Designing a minibinder for a phasin from Insolitispirillum peregrinum

An arginine stands out on this target, a long, positively charged side chain just beyond a helical patch of leucines and valine. The target is a phasin protein from Insolitispirillum peregrinum, possibly just one domain of it, and the binder has 65 residues. All structures and effects on binding here are computed, with no experiment behind them.

Target sequence: MSDIDLQDLSKAELIALIQRNIPFFRPTHLLEVRINTLERKATAAFDAYVCASKRSRDAAQPLQQAWAAFRSEGSPAALETATKKQLEWDTAHTEANKHYAQYTRLENAAHQLRTKLLTL

Starting binder: GPGQTPAELERDRQELISAMREYDSAYDAFVNRDDTDPDLEDRLEARAAAAYDNLLRTYRIIKAR

The two are predicted to dock like this:
Amino acid sequence: MSDIDLQDLSKAELIALIQRNIPFFRPTHLLEVRINTLERKATAAFDAYVCASKRSRDAAQPLQQAWAAFRSEGSPAALETATKKQLEWDTAHTEANKHYAQYTRLENAAHQLRTKLLTL
Amino acid sequence: GPGQTPAELERDRQELISAMREYDSAYDAFVNRDDTDPDLEDRLEARAAAAYDNLLRTYRIIKAR
Repeated sequence: MSDIDLQDLSKAELIALIQRNIPFFRPTHLLEVRINTLERKATAAFDAYVCASKRSRDAAQPLQQAWAAFRSEGSPAALETATKKQLEWDTAHTEANKHYAQYTRLENAAHQLRTKLLTL
Repeated sequence: GPGQTPAELERDRQELISAMREYDSAYDAFVNRDDTDPDLEDRLEARAAAAYDNLLRTYRIIKAR
């Protein structure tokens, strides 16, 4: 939205305003906005991947300990604990994979638009 | 151009304003889009590109008057 009410401008002033701003109205500017949006989302997806990967790594020792306890005790309670820890690790690992796939998709889309921009 | 009546000048002025407002609206819709829908993104980009072409065409025609 312009800071200026267009109804206050003469024909000549409108022509001058448009002439000054034509470079900023070009469709290539819209491609640049799309690229920037995709890159910001790719960064967010990568950050989410890093966080989920850390949760998966942090879950590894409790998971290993729970299975060791089940192998030693053989009790239904030890099995239940090991199974819950396995689900926690699997969930974090799956989440990390989803975020990395999202990151890759967004980077590829941004690259495709950068290539299109270079041909304009 | 030279010798335009006040009514002709006002018509030209309103055509420029209308074209600028449509471009501004199309651009705002694109920037504020829900970007989880690729078909919507394509439609809004196409609308903004069409609005740009119309603005440029209107500007060139009216500037020559």

That arginine is the target's Arg34. The binder's two helices also run past the target's Phe25 and along a hydrophobic stretch that includes Leu6, Leu14, Ile15 and Ile18. Mutations are always in the binder, and each trial is compared with the incumbent, the best design so far.

Trial 1. How would you describe the impact of F30Y with L56W on binding?

Prediction: Negative, most likely. In the binder's first helix, Phe30 lies against the target's Leu30, Val33 and Arg34. Tyrosine keeps only Val33, while adding a hydrogen bond to Thr37. In the second helix, Trp56 loses leucine's contact with the target's Ile22. Both larger rings give up packing, so either could be responsible.

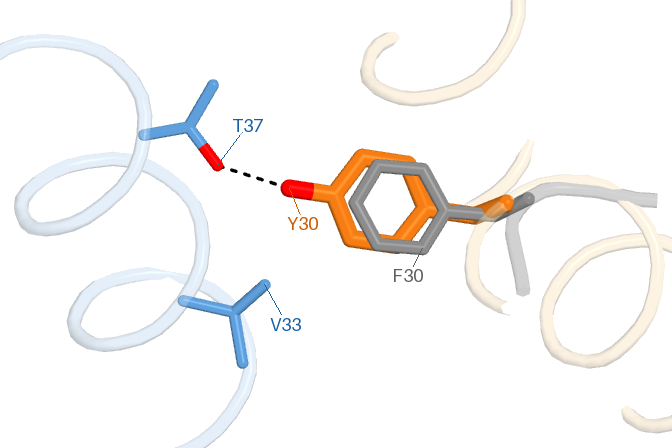
F30Y near the target's Val33 and Thr37, with the old binder overlaid on the new pose; old side chains are gray, new ones orange and target residues blue. In every panel, a dashed line is a polar contact in that particular model; the discussion ignores those that don't recur across predictions.

Trial 2. Would the R13Y variant bind the target weaker than the incumbent, or stronger?

Prediction: Weaker, most likely. Arg13, in the binder's first helix, hydrogen-bonds to the target's Gln7 and to the backbone of Gln7 and Leu9, and rests against Ser10 and Leu14. Tyrosine has no reliably modelled placement. A rigid ring may be ill suited to reaching those backbone groups.

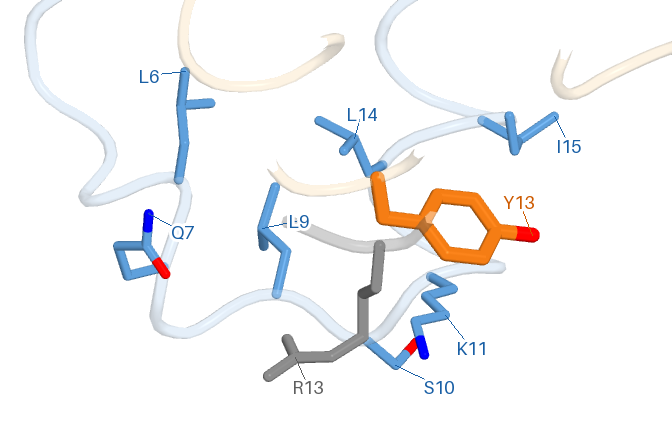
R13Y beside the target's Gln7, Leu9, Ser10 and Leu14.

Trial 3. Does binding get worse or better with D35K and Y59L?

Prediction: Worse, most likely. Asp35, in the binder's connecting loop, forms a salt bridge with the target's Lys41; reversing its charge leaves no lasting contact. In the second helix, Tyr59 covers the target's Ile15, Ile18, Gln19 and Ile22, whereas the smaller leucine reaches only Ile15 and Ile18. Either loss could matter.

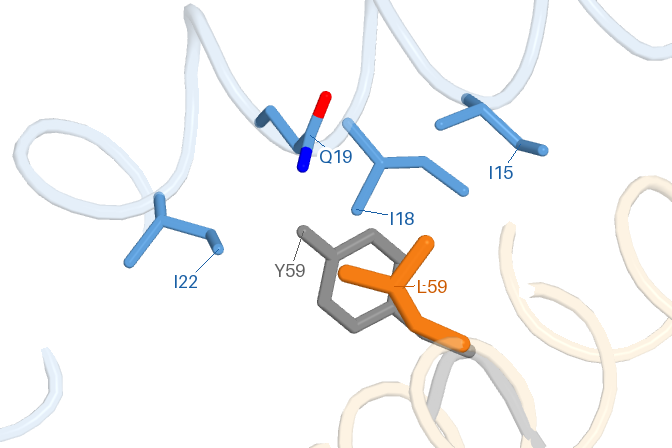
Y59L with the target's Ile15, Ile18, Gln19 and Ile22, the old binder overlaid on the new pose.

Trial 4. Is binding lost with R33A?

Prediction: No, it's gained. The binder's loop residue Arg33 only grazes the target's Thr37. With alanine there, backbone hydrogen bonds link both Ala33 and the binder's Val31 to the target's Arg34, although the binder's Asp42 loses its salt bridge to that arginine. Removing a long, positive side chain plausibly lets the loop settle beside a positive surface. R33A joins the incumbent.

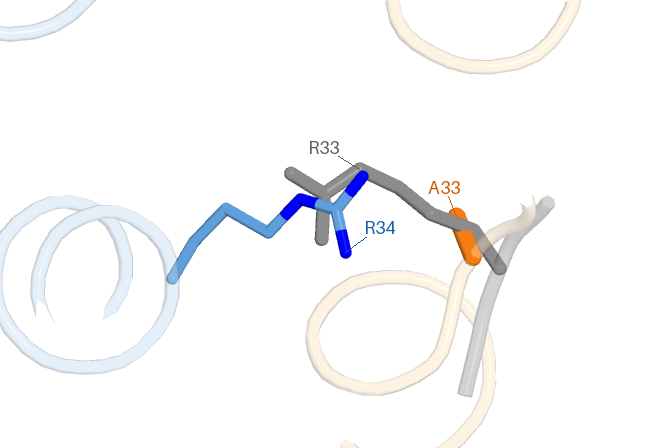
R33A beside the target's Arg34, with the old binder overlaid on the new pose.

Trial 5. What is the impact of R13Q on binding strength?

Prediction: Binding strength is essentially unaffected. Glutamine preserves the hydrogen bonds to the backbone of the target's Gln7 and Leu9, and the contact with Leu14, while giving up Ser10 and the other bond to Gln7. This suggests that flexible hydrogen bonding matters more here than charge. The incumbent keeps Arg13.

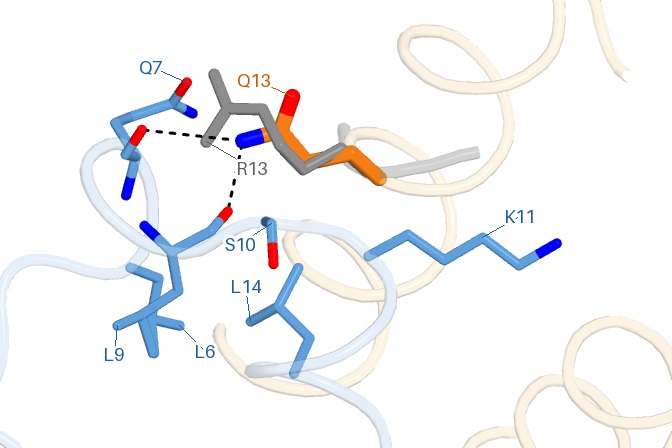
R13Q among the target's Gln7, Leu9, Ser10 and Leu14.

Trial 6. How would you describe the impact of R13Y together with I17M?

Prediction: Negative, most likely. Tyr13 touches the target's Leu14 but makes none of arginine's hydrogen bonds. One helical turn along, Ile17 nestles against the target's Leu6, Gln7 and Leu14, while methionine finds no stable partner. Nearby binder hydrogen bonds to Gln7 and Lys11 also disappear. Since R13Y already fares worse alone, the effect of I17M remains uncertain.

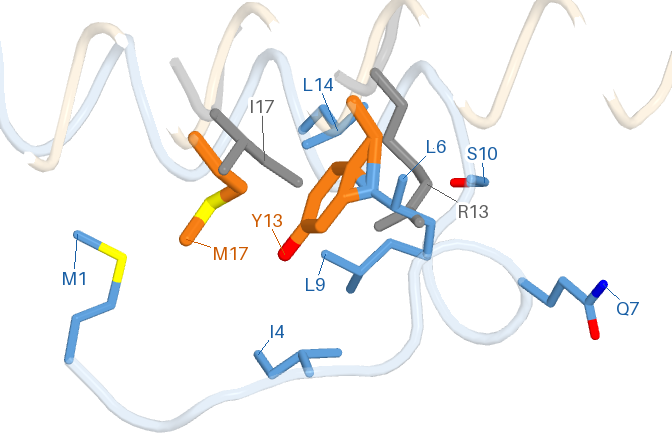
R13Y and I17M near the target's Leu6, Gln7, Leu9 and Leu14.

Trial 7. Would the variant with N32H and Y52F bind weaker than the incumbent, or stronger?

Prediction: Probably neither; roughly equal. At the end of the binder's first helix, His32 skims the target's Arg34 just as asparagine does. In the second helix, Phe52 matches tyrosine's contacts with the target's Phe25, Arg26 and Pro27, so the hydroxyl seems dispensable. Neither mutation is kept.

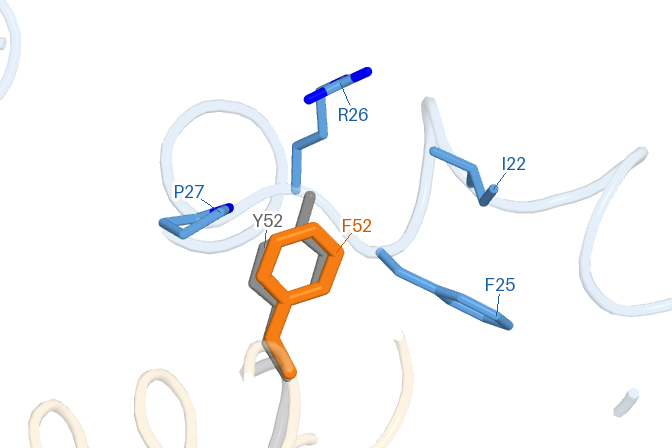
Y52F beside the target's Phe25, Arg26 and Pro27.

Trial 8. Does binding get worse or better with N32R?

Prediction: Most likely neither. Arginine, like asparagine and histidine, only brushes the target's Arg34. Binder position 32 appears too peripheral for even a like charge to matter much, and Asn32 stays.

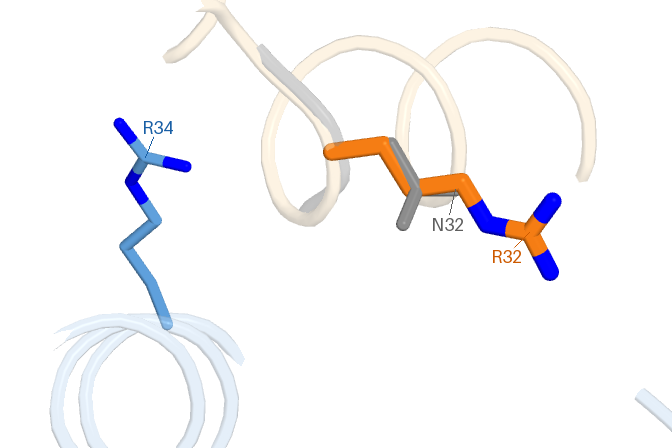
N32R near the target's Arg34.

Trial 9. Is binding lost with M20L, Y23F and D35T?

Prediction: No, it's gained. In the binder's first helix, Leu20 retains methionine's contacts with the target's Leu6 and Ile18, trading Leu17 for Met1. Phe23 stays against the target's Phe25, without tyrosine's hydrogen bond to its backbone. Both remain suited to oily neighbours.

The binder's Asp35, which in the incumbent pairs with the target's Arg105 and touches Leu106, gives way to a threonine with a backbone hydrogen bond to Arg34. Nearby, the binder's Asp34 gains a salt bridge with the target's Lys41, and Thr36 reaches the target's Ala109. A better seated loop may contribute, but no mutation is isolated. All three are carried forward.

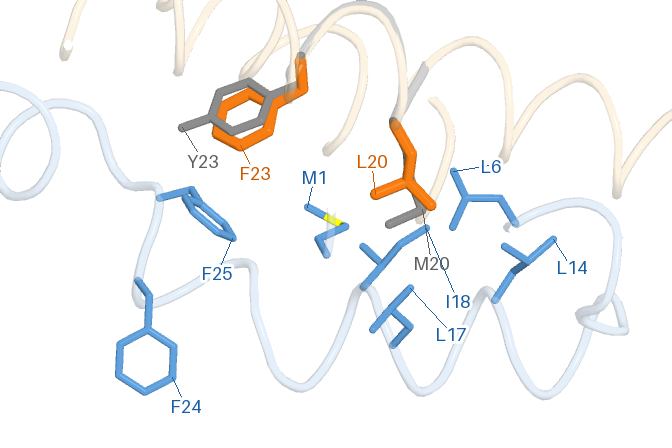
M20L and Y23F with the target's Met1, Leu6, Leu17, Ile18 and Phe25.

Trial 10. What is the impact of Y52R with I62T on binding strength?

Prediction: Binding strength increases. In the binder's second helix, Arg52 keeps the target's Phe25 but lets go of Arg26 and Pro27; arginine can lie favorably against an aromatic ring. Thr62 replaces isoleucine's packing against the target's Lys11 with a backbone hydrogen bond. Elsewhere, the binder's Arg21 forms a salt bridge with the target's Asp3, and Tyr27 hydrogen-bonds to the target's His29. The gain may be partly indirect and cannot be assigned to either mutation. Both enter the incumbent.

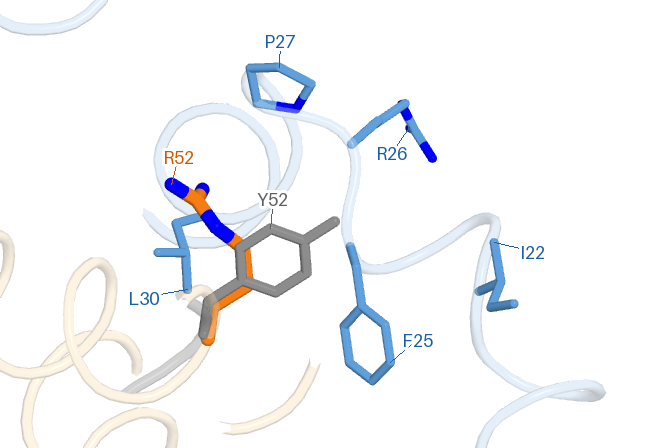
Y52R near the target's Phe25, Arg26 and Pro27.

Trial 11. How would you describe the impact of R13K with F30V?

Prediction: Strongly negative, most likely. Lys13 still bonds to the backbone of the target's Gln7 and Leu9, though it loses Ser10 and the other bond to Gln7. Val30 still meets the target's Leu30 and Arg34. These modest changes hardly explain so large a drop. However, the backbone bonds from the binder's Val31 and Ala33 to Arg34 vanish, perhaps because a small valine supports that region less well than a ring. Neither mutation is tested alone.

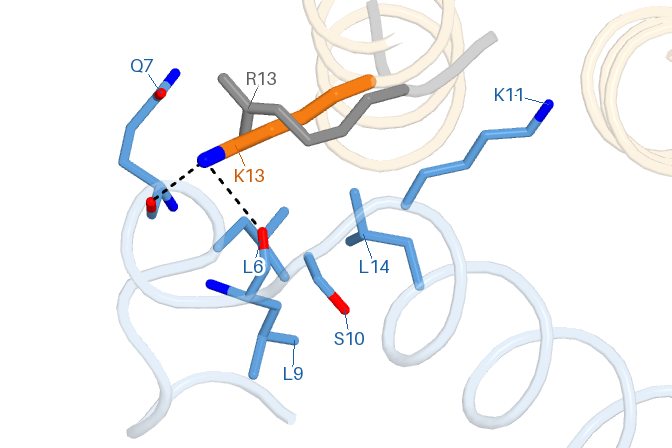
R13K among the target's Gln7, Leu9, Ser10 and Leu14.

Trial 12. Would the variant with Y27Q, D34Q and E41Y bind weaker than the incumbent, or stronger?

Prediction: Much weaker, most likely. In the binder's first helix, Gln27 keeps the target's Leu30 but loses tyrosine's packing and hydrogen bond with His29. In the loop, Gln34 cannot reproduce aspartate's salt bridge to the target's Lys41. In the second helix, Tyr41 touches the target's Leu113 instead of pairing with Arg34 as glutamate does. Stripping acids from beside a positive surface is a plausible cause, as is losing the ring at 27.

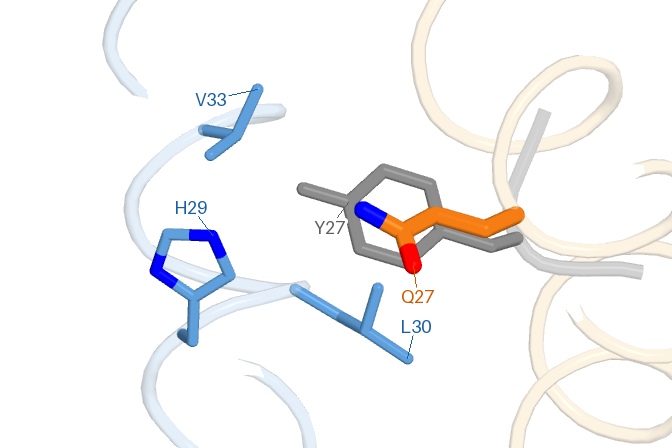
Y27Q beside the target's His29, Leu30 and Val33.

Trial 13. Does binding get worse or better with L9D and E45W?

Prediction: Worse, most likely. Early in the binder's first helix, Leu9 scarcely reaches the target's Lys11, while aspartate forms a salt bridge with it. In the second helix, Glu45 touches the target's Leu31 and pairs with Lys116. Tryptophan spreads across Pro27, Leu30, Leu31 and Lys116, but cannot make that ionic bond. The binder's Tyr27 also loses its hydrogen bond to His29. The new contacts apparently fail to compensate.

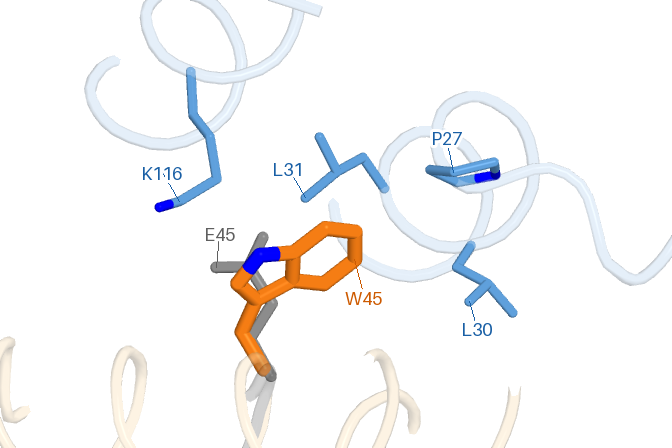
E45W among the target's Pro27, Leu30, Leu31 and Lys116.

Trial 14. Is binding lost with A49Q?

Prediction: No, it's preserved. At this position in the binder's second helix, alanine and glutamine alike make only glancing contact with the target's Leu30. The salt bridge from the binder's Arg21 to the target's Asp3 disappears, suggesting it is not essential. The incumbent stands.

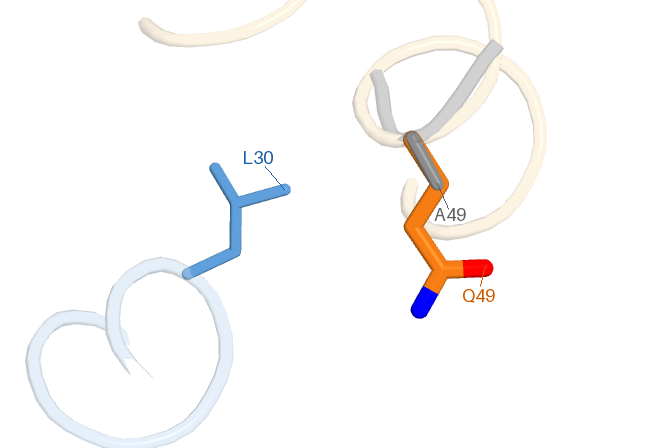
A49Q near the target's Leu30.

Trial 15. What is the impact of D28N, R52M and Y59F on binding strength?

Prediction: Binding strength decreases. Position 28, in the binder's first helix, has no persistent target contact either way. Met52 adds the target's Arg26 and Leu30 to the Phe25 contact. Phe59 retains tyrosine's packing but lacks the hydroxyl for bonding to the target's Gln19. The backbone bonds from the binder's Val31 and Ala33 to Arg34 also go. These lost hydrogen bonds may explain the decline, though no single mutation can be blamed.

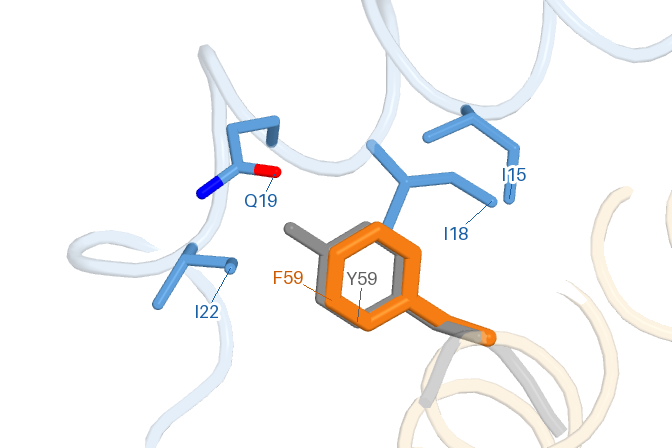
Y59F against the target's Ile15, Ile18, Gln19 and Ile22.

Trial 16. How would you describe the impact of E45W alone?

Prediction: Negative, most likely. Tryptophan again covers the target's Pro27, Leu30, Leu31 and Lys116 at the expense of glutamate's salt bridge, and the binder's Tyr27 parts from His29. E45W is therefore unfavorable without L9D, perhaps because it removes a useful charge or its bulk disturbs neighbouring contacts.

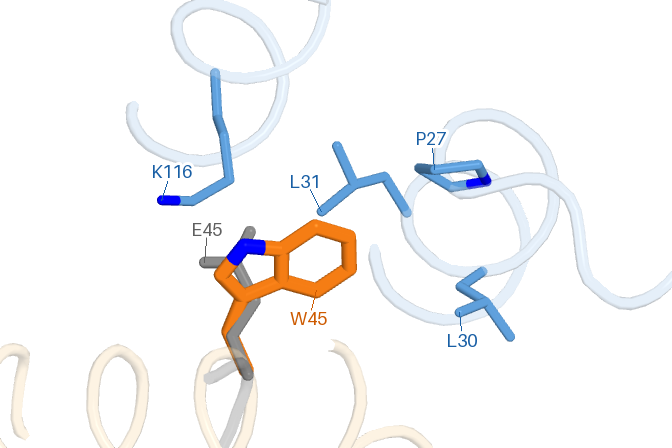
E45W alone, with the target's Pro27, Leu30, Leu31 and Lys116.

The overall best is the design from trial 10, carrying M20L, Y23F, R33A, D35T, Y52R and I62T. It is predicted to bind far better than the starting binder, with a confidently modelled interface.

Final binder: GPGQTPAELERDRQELISALREFDSAYDAFVNADTTDPDLEDRLEARAAAARDNLLRTYRITKAR

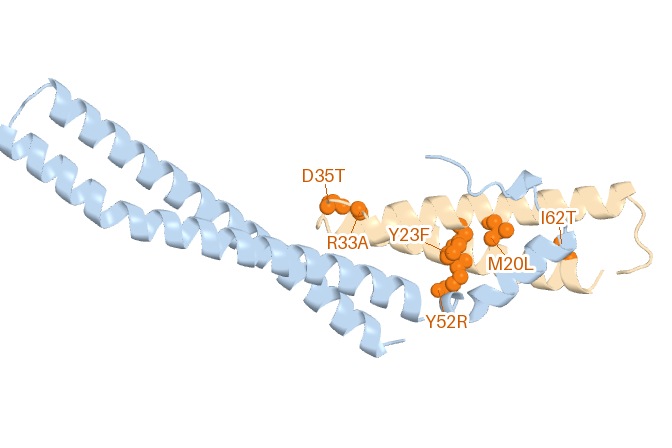
The whole final complex, with the target pale blue, the binder pale orange and side chains that differ from the start as orange spheres.

What does this target want from a binder? Along its hydrophobic stretch, the predictions favor nonpolar side chains at binder positions 16, 17, 20, 23, 55 and 56, covering the target's Leu6, Leu14, Ile18 and Phe25. Binder position 13 suits a flexible hydrogen-bond donor, arginine or glutamine, facing the backbone of Gln7 and Leu9. The best design keeps Tyr27, Phe30 and Tyr59 and adds Arg52 and Thr62, though these positions are tested only in combinations.

Around the target's Arg34, the predictions favor a close-fitting binder backbone, with alanine at 33 and, less certainly, threonine at 35. Acids at binder positions 34, 41, 42 and 45 complement the target's Lys41, Arg34 and Lys116, while positions 32 and 49 tolerate the changes tried. The clearest things to avoid, on these predictions, are tyrosine at 13, arginine at 33 and tryptophan at 45, where broader contact does not make up for what is lost.